User: How does a binder hold on to a mostly helical site where arginines and polar side chains sit among nonpolar patches? The target is a bacterial nucleoside 2-deoxyribosyltransferase, and the binder is an 85-residue minibinder.

Target: MSRRIYVASSWRNPKQPAVVSALREAGHEVYDFRNPFNGVPGFAWSEIDPNWEAWSAAEYRRLLTTHPIAARGFVSDLRGMQWADTCVLVLPCGRSAHLEAGWFCGAGKRCLILTQDGEEPELMALLATDICISLDEVLQALAPRMPSGSDIAEIIGPYSPGSEERIRV

Starting binder: NDDEEALEAAYDVLFDAIDEREKAFKAVEANPGDDDLEDDLDAAVTAYIAALEPPTGGNSVLVRAMRRLRDDGREERRARRRARQ

Computed backbone of the complex, before any changes:
């Protein structure tokens, strides 16, 4: 079964192109931010303002929300996100890719996190559909699978709730 | 399907509106004080705001900021044009 996959990662992550290729070879359609549907990949903040590193919060908010370069970049990725039924977040990545993955989780769409050795722990990864430690696990998670009776029985196994009073964390 | 076709059409309108707004802005930047070009930019911004609403839901920080920018610009131009009379 073919899926529409939004691959979220970083421009600096050299593994991202190989993930895109592998997903396409598996028969999936892929939105790749390096080749967006509108045909214009990314931008640098310096294209909006060469002094971007000195922005106040007010300058950041004003330029982010009103500048056409930022608008085009955002709308291009939003189109890919709305088109997709699945997100694959390829670590390492920056904050923007994590926000995109979070959007998929909140939208009720599938979200697979592809992690690797050395990544800093992240509690909110529990929002994802799956946490994969290899590309093969990503491909397997996207393949059709029929649960067996033993899989269901194992998942349902005995459960005994703890105490009557919960301790705050 | 019809919902997917409607969304694709909304994005086509939106990308065109982004392009037209950018062109209108550059024209004003190259010709400061030209009333007709300023009016064209206002129209392009208005069309862009309208095109943003279907994909973003209409209450985003982006839509609200663009409305404020347009309203502030209109007030500034009215004051400047009155001062020229």
């Amino acid at each position: 079964m073919s899926r529409r996959i939004y691959v979220a990662s970083s421009w600096r992550n050299p593994k991202q192109p190989a993930v895109v290729s592998a997903l396409r070879e598996a028969g999936h359609e892929v939105y790749d931010f390096r080749n967006p549907f509108n045909g214009v990949p990314g931008f640098a903040w310096s294209e909006i303002d060469p002094n971007w590193e000195a922005w106040s919060a007010a300058e950041y908010r004003r330029l982010l929300t009103t500048h056409p370069i930022a608008a085009r970049g955002f709308v291009s990725d939003l189109r890919g996100m709305q088109w997709a039924d699945t997100c694959v977040l390829v670590l390492p990545c920056g904050r923007s890719a994590h926000l995109e993955a979070g959007w998929f989780c909140g939208a009720g769409k599938r979200c697979l996190i592809l992690t690797q050795d050395g990544e800093e722990p992240e509690l909110m990864a529990l929002l994802a559909t799956d946490i994969c430690i290899s590309l093969d696990e990503v491909l397997q998670a996207l393949a059709p699978r029929m649960p067996s009776g033993s899989d269901i029985a194992e998942i349902i196994g005995p459960y005994s709730p703890g105490s009557e009073e919960r301790i705050r964390v | 399907n019809d919902d997917e076709e409607a969304l694709e059409a909304a994005y086509d309108v939106l990308f065109d509106a982004i392009d037209e707004r950018e062109k209108a802005f550059k024209a004003v930047e190259a010709n400061p004080g030209d009333d007709d070009l300023e009016d064209d930019l206002d129209a392009a911004v208005t069309a862009y705001i309208a095109a943003l609403e279907p994909p973003t839901g209409g209450n985003s920080v982006l839509v609200r900021a663009m409305r404020r920018l347009r309203d502030d610009g209109r007030e500034e131009r009215r004051a400047r044009r009155r001062a020229r009379q």

Model: It has to cover the nonpolar surface while leaving charged and polar groups with partners or access to water. The starting design uses mainly its first and third helices. All structures and binding effects here are computed, not measured in a laboratory.

User: With that design as the baseline, what does L14A do?

Model: Predicted binding is about unchanged. Leu14, in the binder's first helix, rests against the target's Val75, which alanine hardly reaches. Salt bridges to the target's Arg4 and Arg79 also disappear, with little net effect.

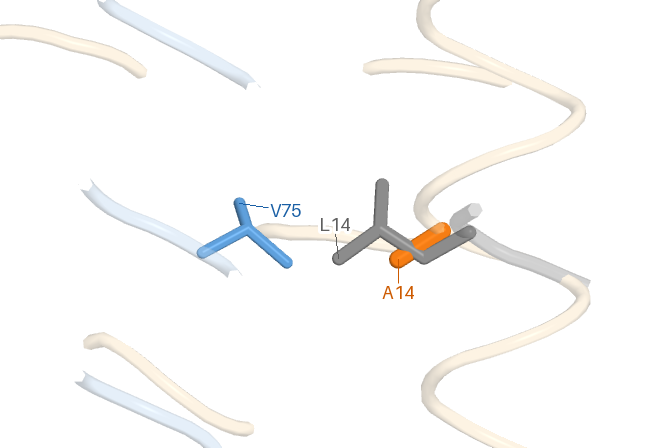
L14A beside the target's Val75, with the old side chain gray, the new one orange and target residues blue. Only one of the repeated predictions is pictured each time, with dashes for its possible hydrogen bonds; a bond that most other predictions lack is treated as absent in the text.

User: What about R21Y, farther along that helix?

Model: This mutant ranks better and becomes the baseline. Arg21 hydrogen-bonds to the backbone of the target's Thr66. Tyrosine keeps that bond and also lies against the target's Pro68, while the binder's Phe25 gains contact with the target's His67 and Pro68. Aromatic rings pair well with proline, which probably explains the gain.

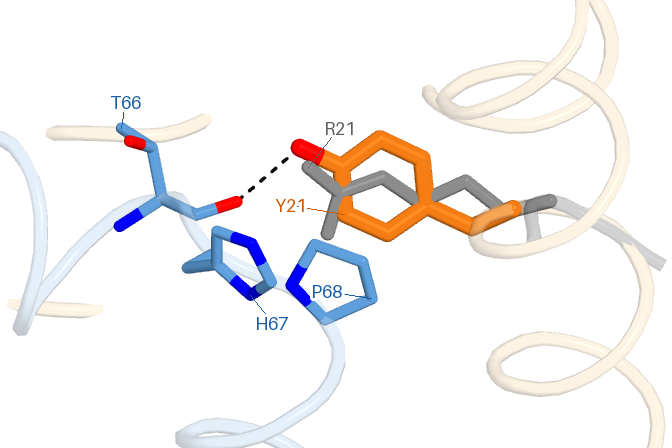
R21Y with the target's Thr66, His67 and Pro68.

User: And E22R next door?

Model: Computed binding goes down. Glu22 touches the target's Pro68 and forms a salt bridge with its Arg72. Arginine keeps the proline contact but loses the bridge, and its positive charge may be unwelcome near Arg72.

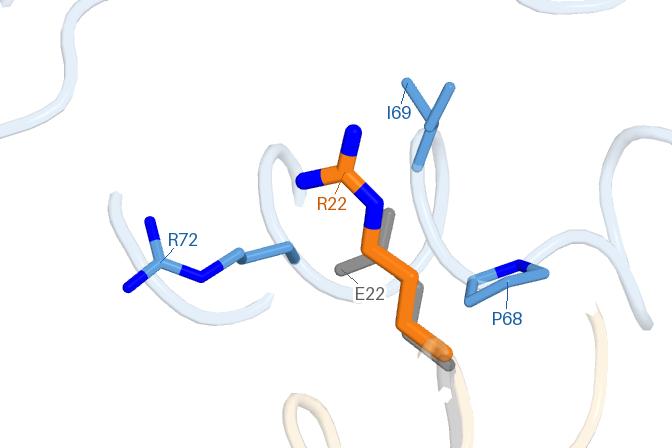
E22R with the target's Pro68, Ile69 and Arg72.

User: How does P55V fare in the second helix?

Model: Predicted binding is improved, so the baseline now carries R21Y and P55V. Both proline and valine hydrogen-bond through their backbone to the target's Gln82. Elsewhere, the binder's Tyr11 gains a bond to the backbone of the target's Leu78, and the binder's Leu7 eases away from Gln82. A small repositioning may help, but the contacts at position 55 do not explain it.

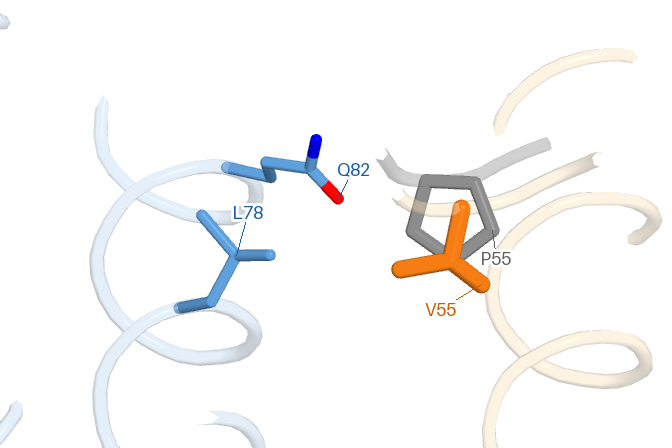
P55V with the target's Leu78 and Gln82.

User: What happens with A65G in the third helix?

Model: It ranks about the same. The binder's Ala65 sits against the target's Thr65, whereas glycine only grazes Thr65 and Thr66. That methyl group seems to add little.

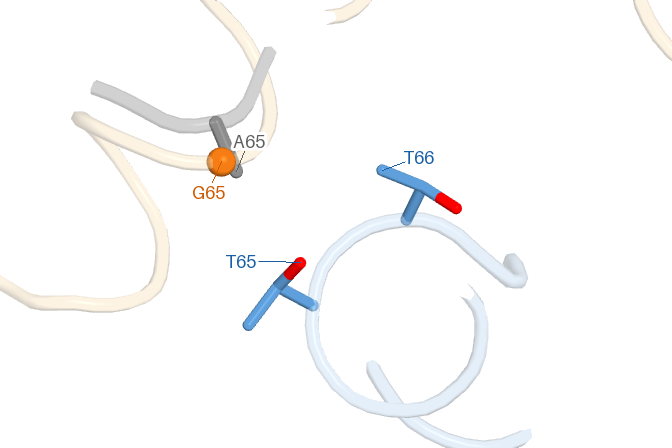
A65G with the target's Thr65 and Thr66.

User: Does F25Y make a difference?

Model: Computed binding holds steady. Either ring covers the target's His67 and Pro68, and the added hydroxyl finds no new partner on the target.

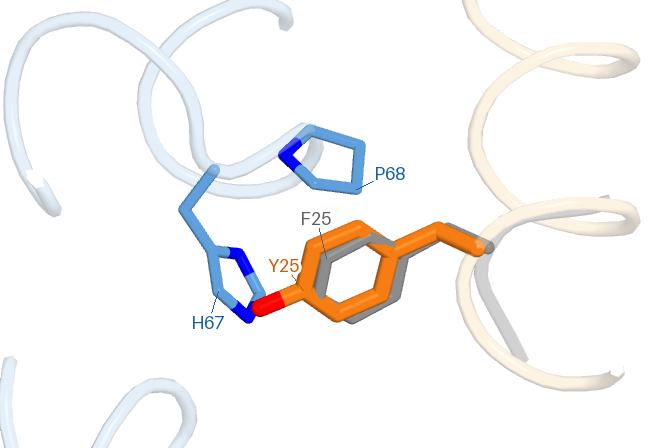
F25Y with the target's His67 and Pro68.

User: What about L7Q, early in the first helix?

Model: Predicted binding stays level. Leucine and glutamine both just brush the target's Gln82, so polarity probably matters little at this edge.

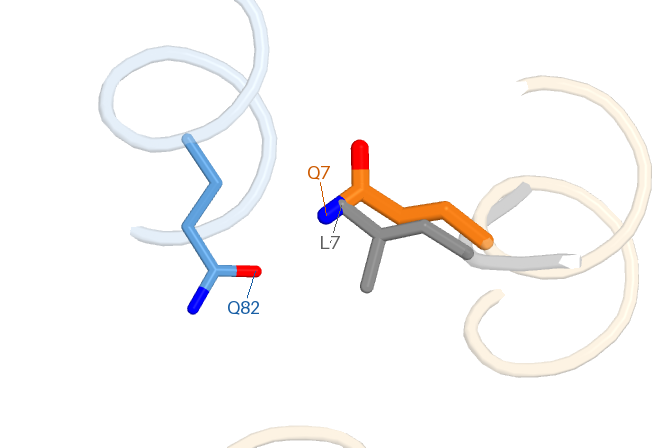
L7Q with the target's Gln82.

User: And L69S in the third helix?

Model: The ranking hardly moves. The binder's Leu69 leans on the target's Thr66, and the smaller, polar serine gives up most of that contact, apparently at little cost.

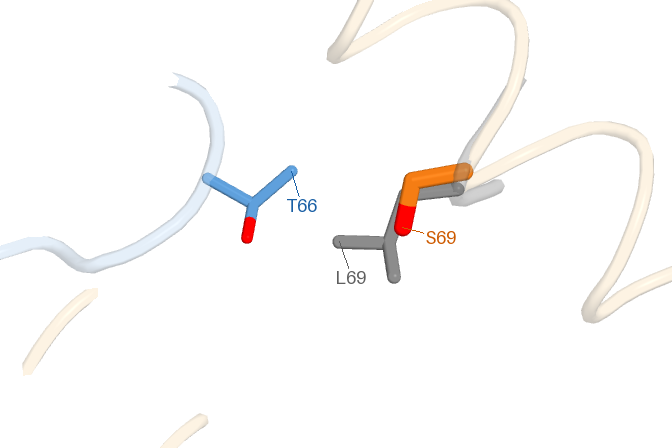
L69S with the target's Thr66.

User: How about L62F in the same helix?

Model: This mutant is expected to be a weaker binder. Like leucine, phenylalanine contacts the target's Thr65 and Phe74, and the binder's Val61 now meets Thr65 too. The contacts show no clear cause, though the rigid ring may fit the space poorly.

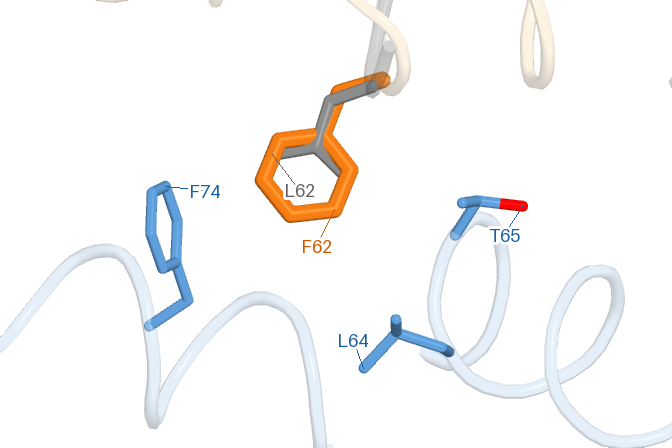
L62F with the target's Leu64, Thr65 and Phe74.

User: What does M66Y do, one turn along?

Model: Predicted binding is sharply reduced. The binder's Met66 lies against the target's Thr66. Tyrosine keeps that contact, reaches the target's Thr65 and hydrogen-bonds to the backbone of its His67. Added contacts need not mean a better fit: a bulky ring may strain a spot that flexible methionine fills comfortably.

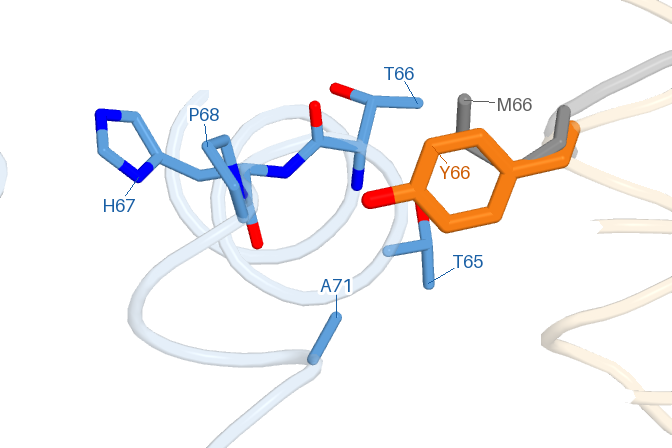
M66Y with the target's Thr65, Thr66, His67, Pro68 and Ala71.

User: Back in the first helix, what about D12E?

Model: Computed binding is essentially unchanged. The binder's Asp12 scarcely reaches the target's Arg79, while the longer glutamate forms a salt bridge with it. Competition from water may offset the attraction.

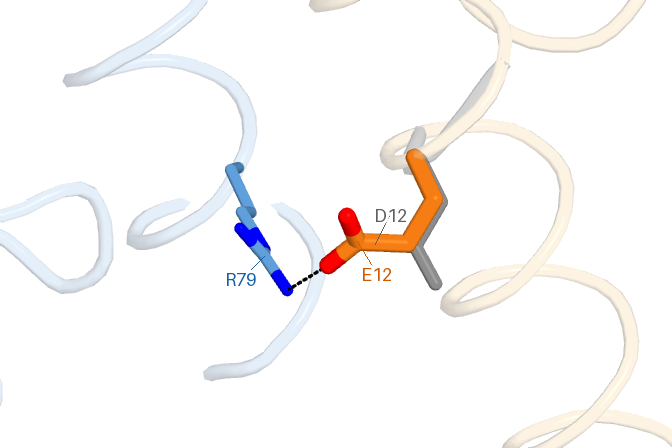
D12E with the target's Arg79.

User: And the opposite swap nearby, E8D?

Model: It ranks alongside the baseline. There, Glu8 has only marginal contact with the target's Arg79, and aspartate makes a salt bridge. Again, pairing with this arginine brings no evident benefit.

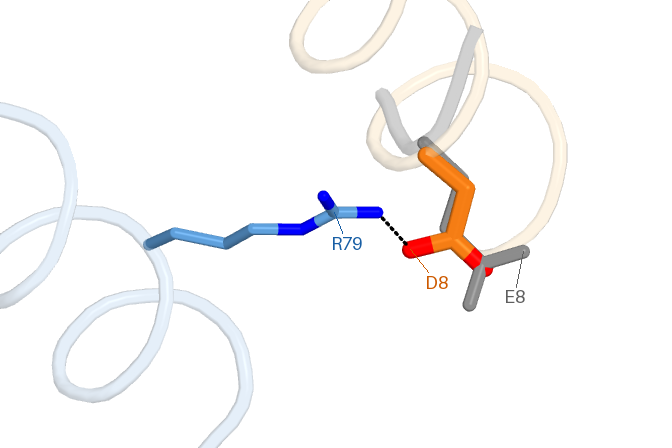
E8D with the target's Arg79.

User: What is the effect of Y11R?

Model: The change is predicted to diminish binding. The binder's Tyr11 packs against the target's Val75, Arg79 and Gln82, and hydrogen-bonds to Gln82 and the backbones of Leu78 and Arg79. Arginine still touches Arg79 and bonds to Gln82, but loses the rest and brings like charges together. Both the losses and the repulsion probably contribute.

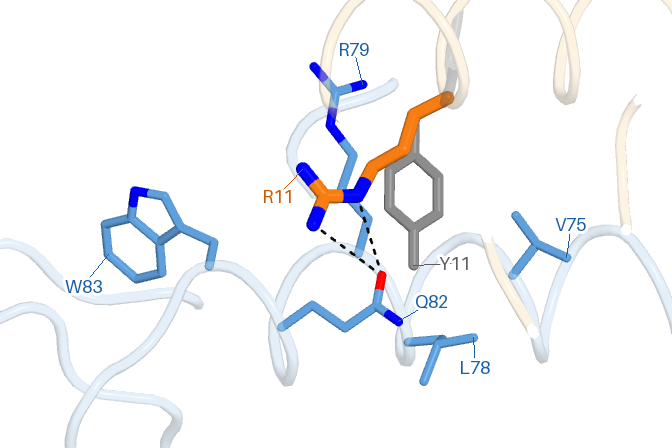
Y11R with the target's Val75, Leu78, Arg79, Gln82 and Trp83.

User: Returning to position 22, how does E22L do?

Model: Predicted binding is about the same. Leucine keeps glutamate's contact with the target's Pro68 and drops the salt bridge to its Arg72. The bridge therefore looks dispensable, suggesting that E22R suffers from arginine's charge or size.

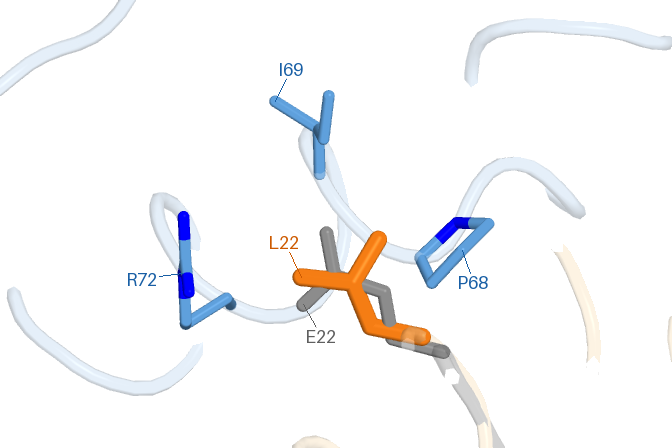
E22L with the target's Pro68, Ile69 and Arg72.

User: What about I18K, in the middle of that helix?

Model: Computed binding goes down steeply. The binder's Ile18 nestles against the target's Arg72 and Val75. Lysine retains only the Arg72 contact, and the binder's Asp19 and Glu22 lose their salt bridges to that arginine. A positive charge here probably both spoils nonpolar packing and unsettles Arg72.

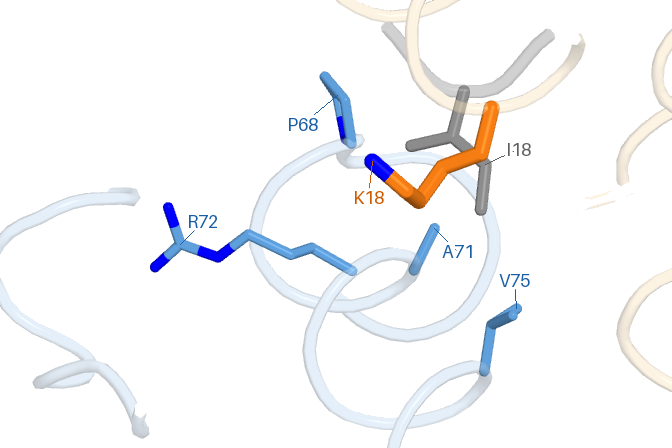
I18K with the target's Pro68, Ala71, Arg72 and Val75.

User: And L62I in the third helix?

Model: The mutant ranks about level with the baseline. Isoleucine only skims the target's Thr65 and Phe74, where leucine packs, while the binder's Val61 picks up Thr65. Taken with L62F, this suggests that looser packing is tolerated better than extra bulk.

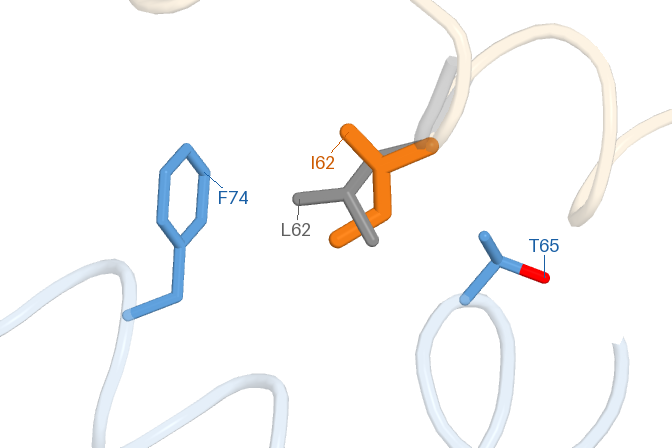
L62I with the target's Thr65 and Phe74.

User: What does Y21A do?

Model: It is expected to be a much weaker binder. Alanine makes no lasting target contact, losing tyrosine's bond to the Thr66 backbone and its packing against Pro68. The binder's Phe25 also leaves the target's His67 and Pro68, so Tyr21 probably helps seat its neighbor.

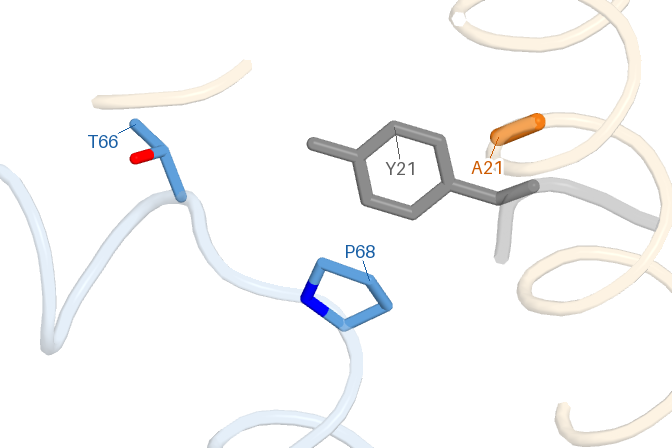
Y21A with the target's Thr66 and Pro68.

User: Which design comes out best overall?

Model: The one carrying R21Y and P55V. It ranks far better than the start, and its interface is predicted with confidence.

Final binder: NDDEEALEAAYDVLFDAIDEYEKAFKAVEANPGDDDLEDDLDAAVTAYIAALEPVTGGNSVLVRAMRRLRDDGREERRARRRARQ

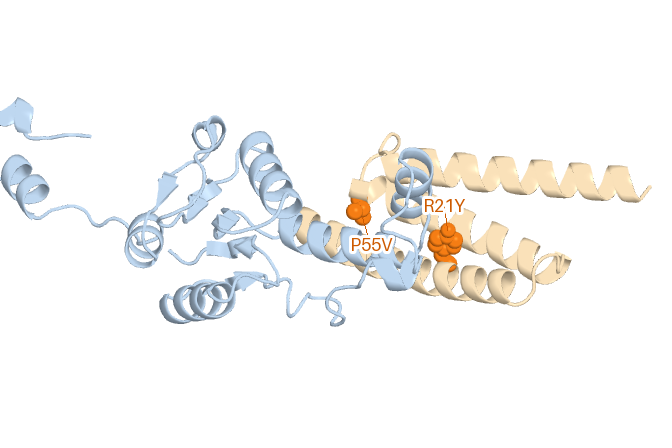
The final complex, with the target pale blue, the binder pale orange and the side chains changed by R21Y and P55V as orange spheres.

User: So what does this target want from a binder?

Model: The predictions favor a first helix anchored by Tyr11, Ile18 and Tyr21. Tyrosine at 11 combines packing and hydrogen bonding around the target's Arg79 and Gln82. Nonpolar isoleucine at 18 covers the target's Val75. Tyrosine at 21 reaches the target's Thr66 backbone and Pro68, with either phenylalanine or tyrosine at 25 alongside.

Elsewhere on the binder, they favor valine over proline at 55, leucine or isoleucine at 62, and methionine over tyrosine at 66. Positions 7, 14, 65 and 69 tolerate the individual changes tried, and extra salt bridges to the target's Arg79 offer no clear predicted gain. The changes to avoid are positive charges at binder positions 11, 18 and 22, near the target's arginines, aromatic bulk at 62 and 66, and cutting back the side chain at 21.